Substitutions in a minibinder against a deacetylase-like protein

The target is a bacterial protein resembling oligosaccharide deacetylase, possibly a single domain of it. The site spans its N-terminal helix, helices from the middle of the chain and nearby loops.

Target sequence: MRPVITQVKAEIKKILGSLTSVVTKDRVAALTFDDGPHPEFTPQVLDVLDRHRAQATFFMVGQAAKQYPDLVRRVGEAGHAIGGHSWDHSSFRRLTGSERRRQMLACQEALAPYGSPLVRPPYGEQSLAARLDAFRLGYEVVGWSFDVGDWYELDASLMANRLVEWLQPGSVVLLHDALFDQSKPASERKHERQSHADRKFMLKALDEALKRLSGRYHFVTVPELLRRGSPYRTFWFKKFVY

Starting 72-residue binder: MIFSEEFREIVREQFGEDAETFLEVFEEVREQAKGLTNEEILEIWEDAVKNDEEFVERVRAAIRYLVKYEKD

This is the structural model for those sequences.
Amino acid sequence: MRPVITQVKAEIKKILGSLTSVVTKDRVAALTFDDGPHPEFTPQVLDVLDRHRAQATFFMVGQAAKQYPDLVRRVGEAGHAIGGHSWDHSSFRRLTGSERRRQMLACQEALAPYGSPLVRPPYGEQSLAARLDAFRLGYEVVGWSFDVGDWYELDASLMANRLVEWLQPGSVVLLHDALFDQSKPASERKHERQSHADRKFMLKALDEALKRLSGRYHFVTVPELLRRGSPYRTFWFKKFVY
Amino acid sequence: MIFSEEFREIVREQFGEDAETFLEVFEEVREQAKGLTNEEILEIWEDAVKNDEEFVERVRAAIRYLVKYEKD
């Protein structure tokens, strides 16, 4: 392949790619939490993070952020980064352009003044149109390096082992401080999502993993991680293996 | 960079409401690819996005236009 062709492909990826990790030798990583804020579990995540002197990044659903603005403030004032996760957890791939842009802007409004220009598409689902909307609106699109499976796994020791064993310098780790179900009112969601919606297994796994990683890694926000090395990005059409 | 109105029109036909945003991205990529024709840049786009069938067809339509009707 001609060197200029490689350079042009790299530029397309720089402009339209989604962040999945950062290339760095520093022992830093980013914990990220989707679907919050949640009145029960987000405070417990904050307590675990504070106990381990860890910072993280929360990709909040706009409806939840609007419902719990004091939690948005607490997350931001605790030094964590906040990005958007749509208004109602609809897939960006399935929305019309006008509806998708409306959702992104409404979410950003609900996060103000704490939101960073970061977005994680619900379900990791993208299209060229969705990626172009993120570009036009000035967002970094954030994927992940690996997923410990906290949205389906009930074995806290297994999730802790995954987190400890899979972590590398520059990792972006997918976790969930809530499991948002757009089909239900907020008052019903946790009772109808069985034990998966109960974040206690993830919280136990997180506390155990951070204890085991103490002194080996420093956990930073995604914006700080980006300052620590060279972003690694993938195209919007790559299917993620969870 | 300035594109002909005919080229802009084919991009509008293929990309709809995303046309102006795509042109902006294309121009940013083009600024890093000096020495290449617009056709050559679009062929790199075609190869880069070959696994997105919908986008590939939009890019191919733009390539066919540039090959026939527009010079760099």

All structures and outcomes here are computed, and none has been tested at the bench. Each step makes substitutions in the incumbent, the best binder so far.

Step 1. Q: Binder Asp18 rests on target Ala129 and Leu132, near Asp133, while Asp52 hydrogen-bonds to target Trp236 and touches Phe237. With D18Y and D52F, is predicted binding tighter or looser? A: Much looser. No reliable pose emerges. Two aromatic rings may be too bulky for these polar positions.

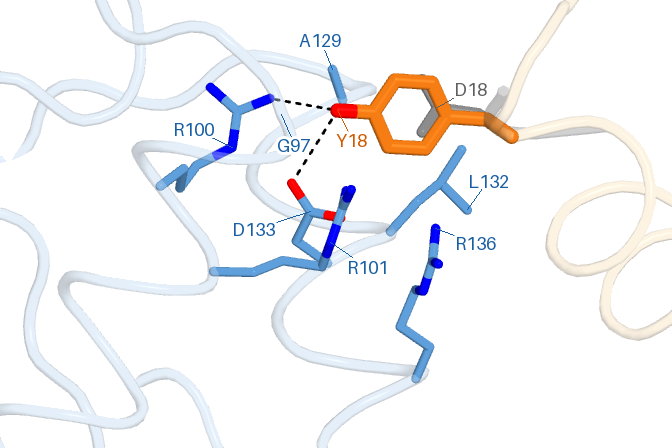
D18Y near target Ala129, Leu132 and Asp133, with the old side chain gray, the new one orange and target residues blue. The close-ups each come from a single predicted structure, whose polar contacts are dashed; only those that persist from model to model count as bonds in the text.

Step 2. Q: Binder Asp18 lies near the like-charged target Asp133, and Thr21 touches target Leu132 and Phe135. Do D18K and T21F enhance predicted binding? A: No, they reduce it sharply, leaving the placement uncertain. Lysine could face repulsion from target Arg101, or phenylalanine could crowd the helix.

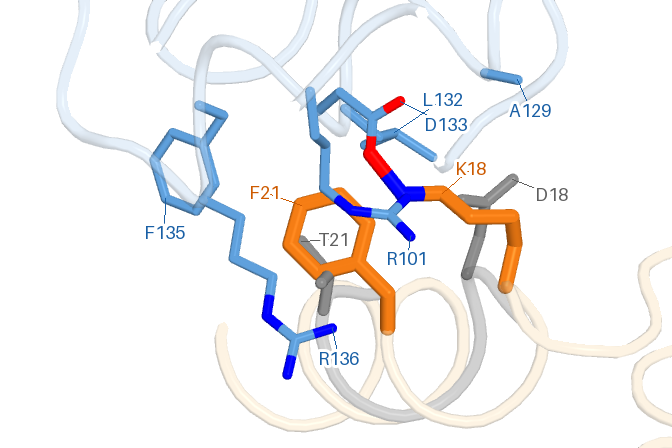
D18K and T21F near target Arg101, Leu132, Asp133 and Phe135.

Step 3. Q: Binder Glu28 touches target Ile15 and Phe135, Ile44 meets target Ile5, Val8 and Lys9, and Asp47 salt-bridges that lysine. Is the E28V, I44L, D47K variant predicted to bind worse? A: Yes, far worse, with no dependable pose. Turning a salt bridge into repulsion is one plausible cause.

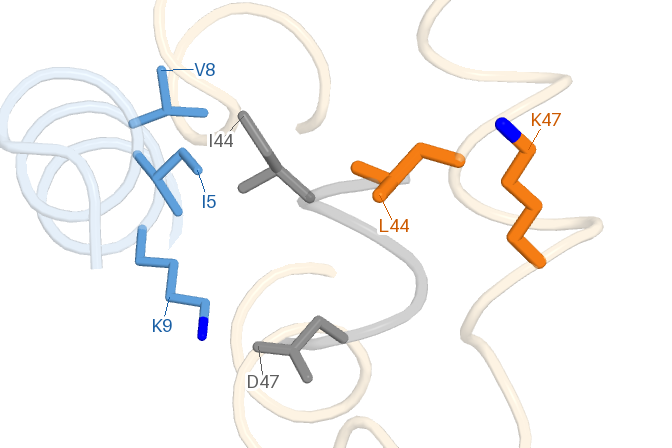
I44L and D47K overlaid on the earlier pose, beside target Ile5, Val8 and Lys9.

Step 4. Q: Binder Ala48 sits against target Ile12, and Asp52 against target Trp236 and Phe237. Are A48R and D52N a predicted improvement? A: No, a large regression. The binder cannot be placed reliably, perhaps because arginine is too long and polar for alanine's greasy niche.

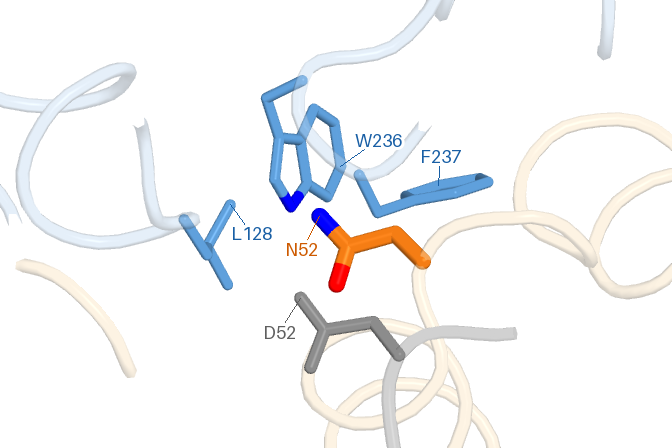
D52N overlaid on the earlier pose, near target Leu128, Trp236 and Phe237.

Step 5. Q: Binder Gln32 touches target Glu11, and Val49 touches target Trp236. Do Q32K and V49L tighten or loosen modelled binding? A: They tighten it, and both enter the incumbent. Lys32 stays against Glu11, where its positive charge plausibly helps. Leu49 makes no lasting contact, but binder Phe22 now reaches target Leu128 and Val25 reaches target Leu132. Neither substitution can be credited alone.

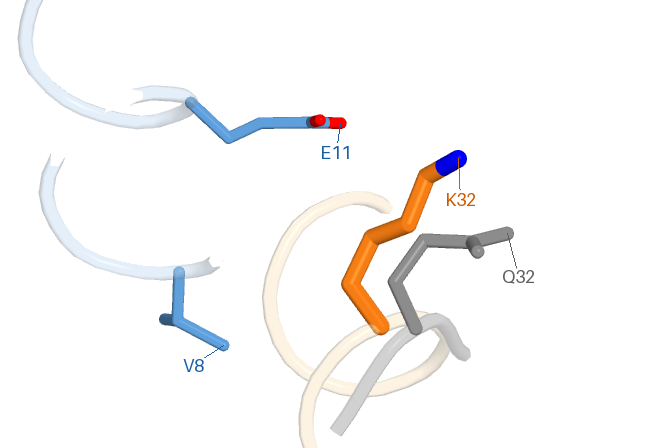
Q32K beside target Val8 and Glu11, with the old binder overlaid on the new pose.

Step 6. Q: Binder Trp45 lies on target Ile12 and Leu16, while Asn51 and Glu54 have no stable partners. Do W45V, N51F and E54I enhance predicted binding? A: No, it falls steeply, and no trustworthy pose remains. Valine probably cannot cover the hydrophobic surface that tryptophan does.

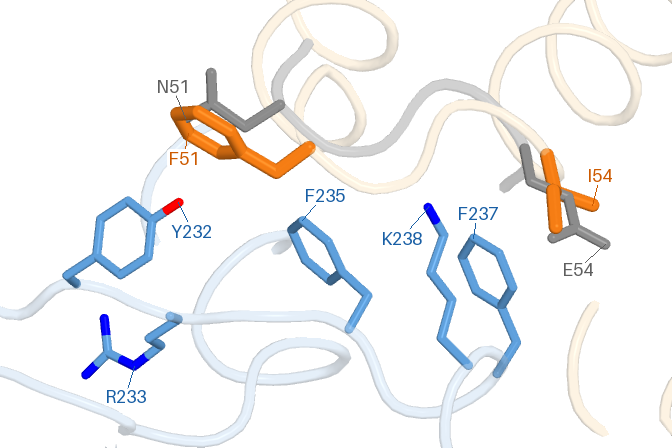
N51F and E54I overlaid on the earlier pose, near target Phe235, Phe237 and Lys238.

Step 7. Q: Neither Asn51 nor Glu53 of the binder holds a consistent target contact. Is the N51E, E53D variant predicted to bind worse? A: Yes, worse. Glu51 only grazes target Phe235, and Asp53 finds no partner. The contacts do not explain the decline.

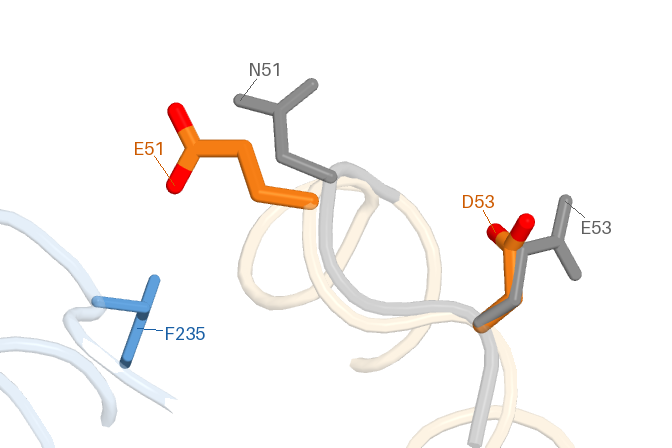
N51E and E53D near target Phe235, with the old binder overlaid on the new pose.

Step 8. Q: Binder Thr21 touches target Leu132, Val29 touches target Ile12, and Phe55 now has no regular partner. Are T21V, V29W and F55W a predicted improvement? A: Yes, a large one, and all three join the incumbent. Val21 meets target Leu132 and Arg136. Trp29 spreads across target Val8, Glu11, Ile12 and Ile15, while Trp55 covers target Ser127, Leu128 and Ala129. Binder Glu17 also gains hydrogen bonds to target Ser98 and the Gly97 backbone, and Asp18 a salt bridge to target Arg100. Broad rings on two separate patches likely bury more surface, though each substitution's share is unknown.

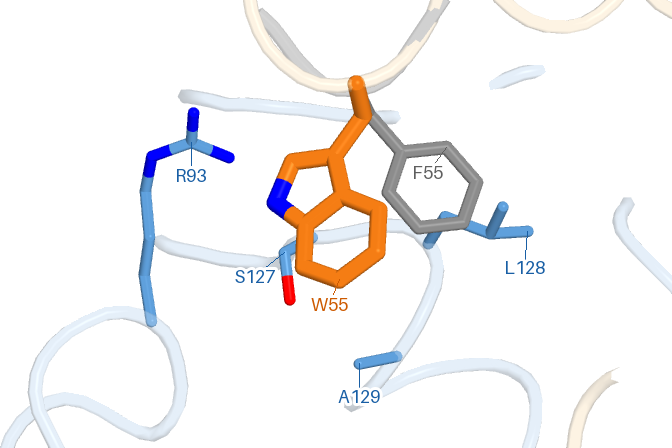
F55W beside target Arg93, Ser127, Leu128 and Ala129, with the old binder overlaid on the new pose.

Step 9. Q: Binder Val25 touches target Ile15, Leu132, Phe135 and Arg136, Trp29 covers the target's N-terminal helix, and Glu46 has no partner. With V25A, W29V and E46K, is predicted binding tighter or looser? A: Much looser. Ala25 keeps only target Leu132, Val29 keeps only target Ile12, and Lys46 stays unpaired. The smaller side chains probably leave the interface underfilled.

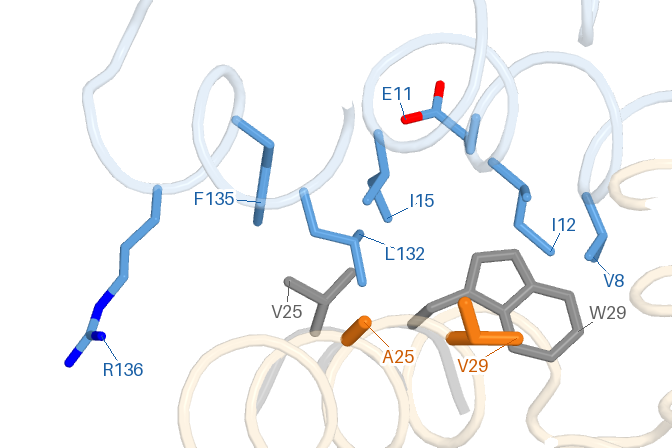
V25A and W29V near target Val8, Ile12, Ile15, Leu132 and Phe135.

Step 10. Q: Binder Val21 contacts target Leu132 and Arg136, and both Glu24 and Glu28 salt-bridge that arginine. Do V21S, E24V and E28S enhance predicted binding? A: No, they reduce it. Ser21 hydrogen-bonds to target Asp133 and Arg136, Val24 leans on the arginine, and Ser28 loses touch. The new hydrogen bonds apparently cannot repay two salt bridges and the lost nonpolar packing.

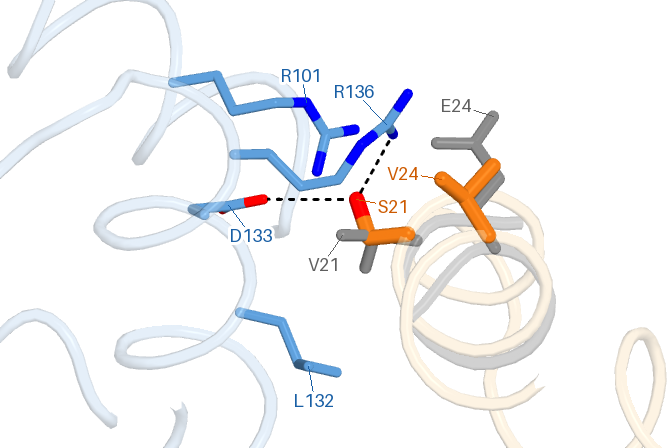
V21S and E24V near target Leu132, Asp133 and Arg136.

Step 11. Q: Binder Val21 and Phe22 both touch target Leu132, while Val21 and Glu28 engage target Arg136. Is the V21L, F22M, E28P variant predicted to bind worse? A: Yes, far worse. Leu21 and Met22 keep the old partners, but Pro28 has none. The pose moves, breaking binder Glu17's hydrogen bonds and Asp18's bridge to target Arg100. Proline may distort the binder's second helix.

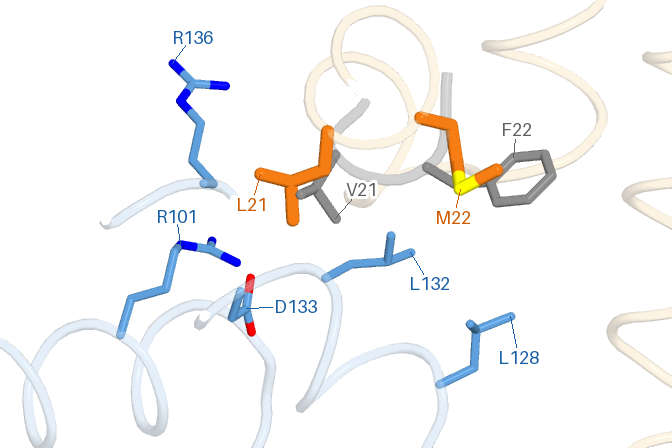
V21L and F22M near target Leu128, Leu132 and Arg136.

Step 12. Q: Binder Ala48 now touches target Phe235, and Glu54 salt-bridges target Arg93. Are A48Y and E54R a predicted improvement? A: No, a large regression, without a credible pose. Tyrosine may not fit, and the new arginine would be expected to repel Arg93.

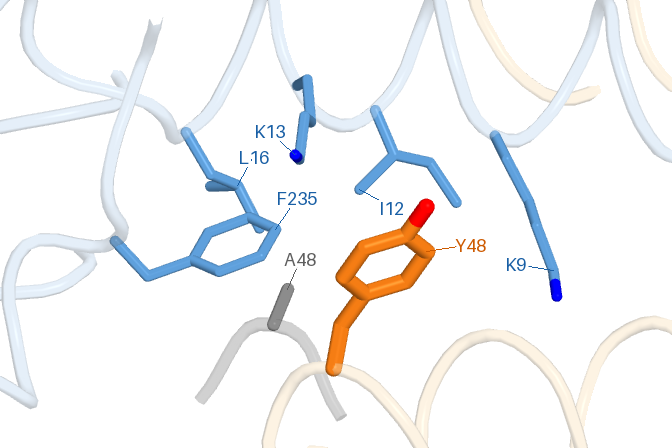
A48Y near target Ile12, Leu16 and Phe235.

Step 13. Q: Binder Asp52 salt-bridges target Arg93 and touches Phe237 and Lys238, while Glu53 pairs with that lysine. Do D52V and E53D tighten or loosen modelled binding? A: They loosen it greatly, and the pose becomes uncertain. Valine removes a charge, and the shorter aspartate may not reach Lys238.

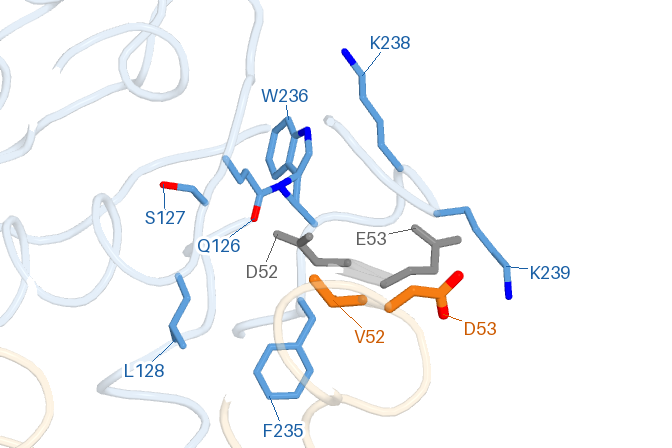
D52V and E53D near target Phe235, Trp236 and Lys238.

Step 14. Q: Binder Trp29 covers target Val8, Glu11, Ile12 and Ile15, Ile44 touches target Ile12, and Ala48 touches target Phe235. Do W29I, I44Y and A48L enhance predicted binding? A: No, they weaken it greatly, with no convincing placement. Isoleucine likely covers less than tryptophan, while the two enlarged residues may crowd the interface.

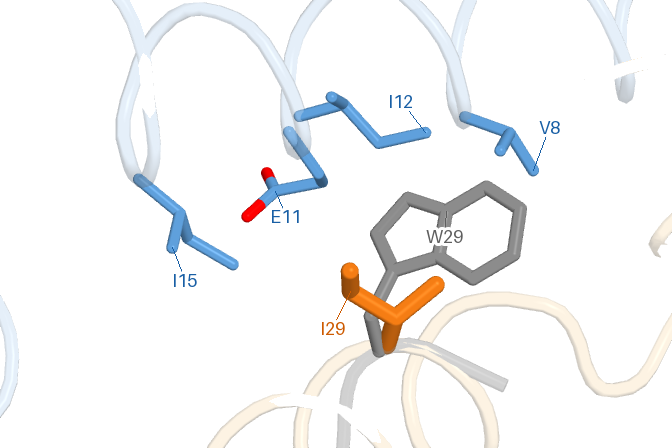
W29I beside target Val8, Glu11, Ile12 and Ile15.

Step 15. Q: Binder Asp52 and Glu54 both salt-bridge target Arg93. Is the D52V, E54D variant predicted to bind worse? A: Yes, far worse. Val52 settles against target Phe235 and Trp236, and Asp54 makes no sustained contact. The nonpolar packing seems a poor trade for both bridges.

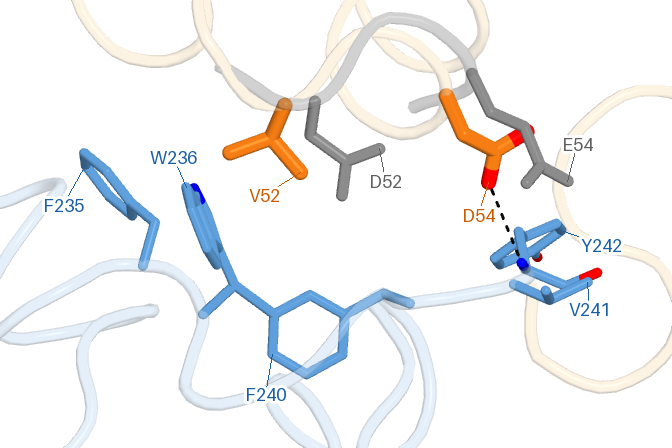
D52V and E54D near target Phe235 and Trp236, with the old binder overlaid on the new pose.

Step 16. Q: Binder Val21 and Val25 both touch target Leu132 and Arg136, and Lys32 salt-bridges target Glu11. Are V21I, V25I and K32H a predicted improvement? A: No, a regression. Ile21 adds contact with target Asp133, Ile25 loses Arg136, and His32 merely brushes target Val4 and Val8. The lost bridge may matter, as may the extra bulk.

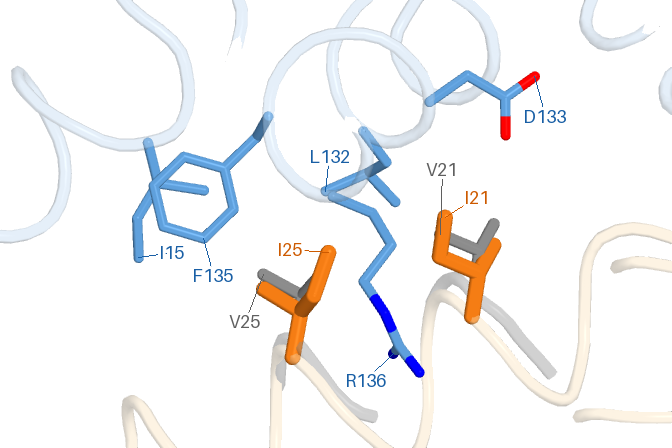
V21I and V25I near target Ile15, Leu132, Asp133, Phe135 and Arg136.

The best design comes from step 8 and carries T21V, V29W, Q32K, V49L and F55W. It is predicted to bind far better than the start, with a confidently modelled interface.

Final binder: MIFSEEFREIVREQFGEDAEVFLEVFEEWREKAKGLTNEEILEIWEDALKNDEEWVERVRAAIRYLVKYEKD

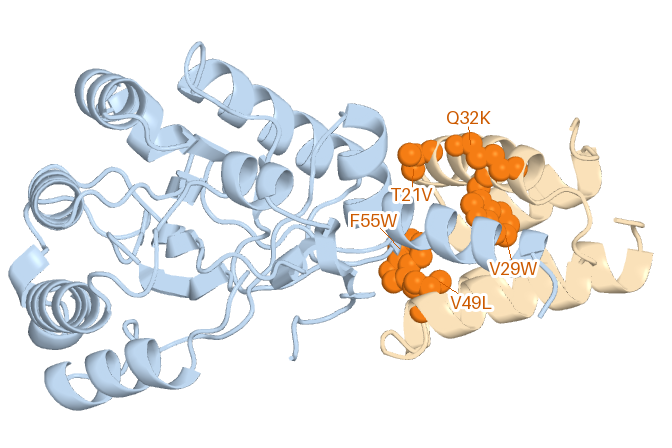
The final complex, with the target pale blue, the binder pale orange and side chains that differ from the start as orange spheres.

The predictions favor a hydrophobic center ringed by matched charges, though substitutions always come in groups, so individual roles are inferred. Binder tryptophans at 29 and 45 cover the target's N-terminal helix around Ile12, and another at 55 covers target Ser127 to Ala129. Valine suits binder positions 21 and 25 against target Leu132, while Ile44 and the small Ala48 fare better than the alternatives tried.

At the rim, the predictions favor acidic binder residues facing the target's basic ones: Asp18 for Arg100 and Arg101, Glu24 and Glu28 for Arg136, Asp52 and Glu54 for Arg93, and Glu53 for Lys238. Binder Lys32 supplies the opposite charge for target Glu11. They disfavor shrinking the tryptophans, enlarging positions 21 or 48, placing proline in the contact helix, and removing, shortening or reversing the paired charges.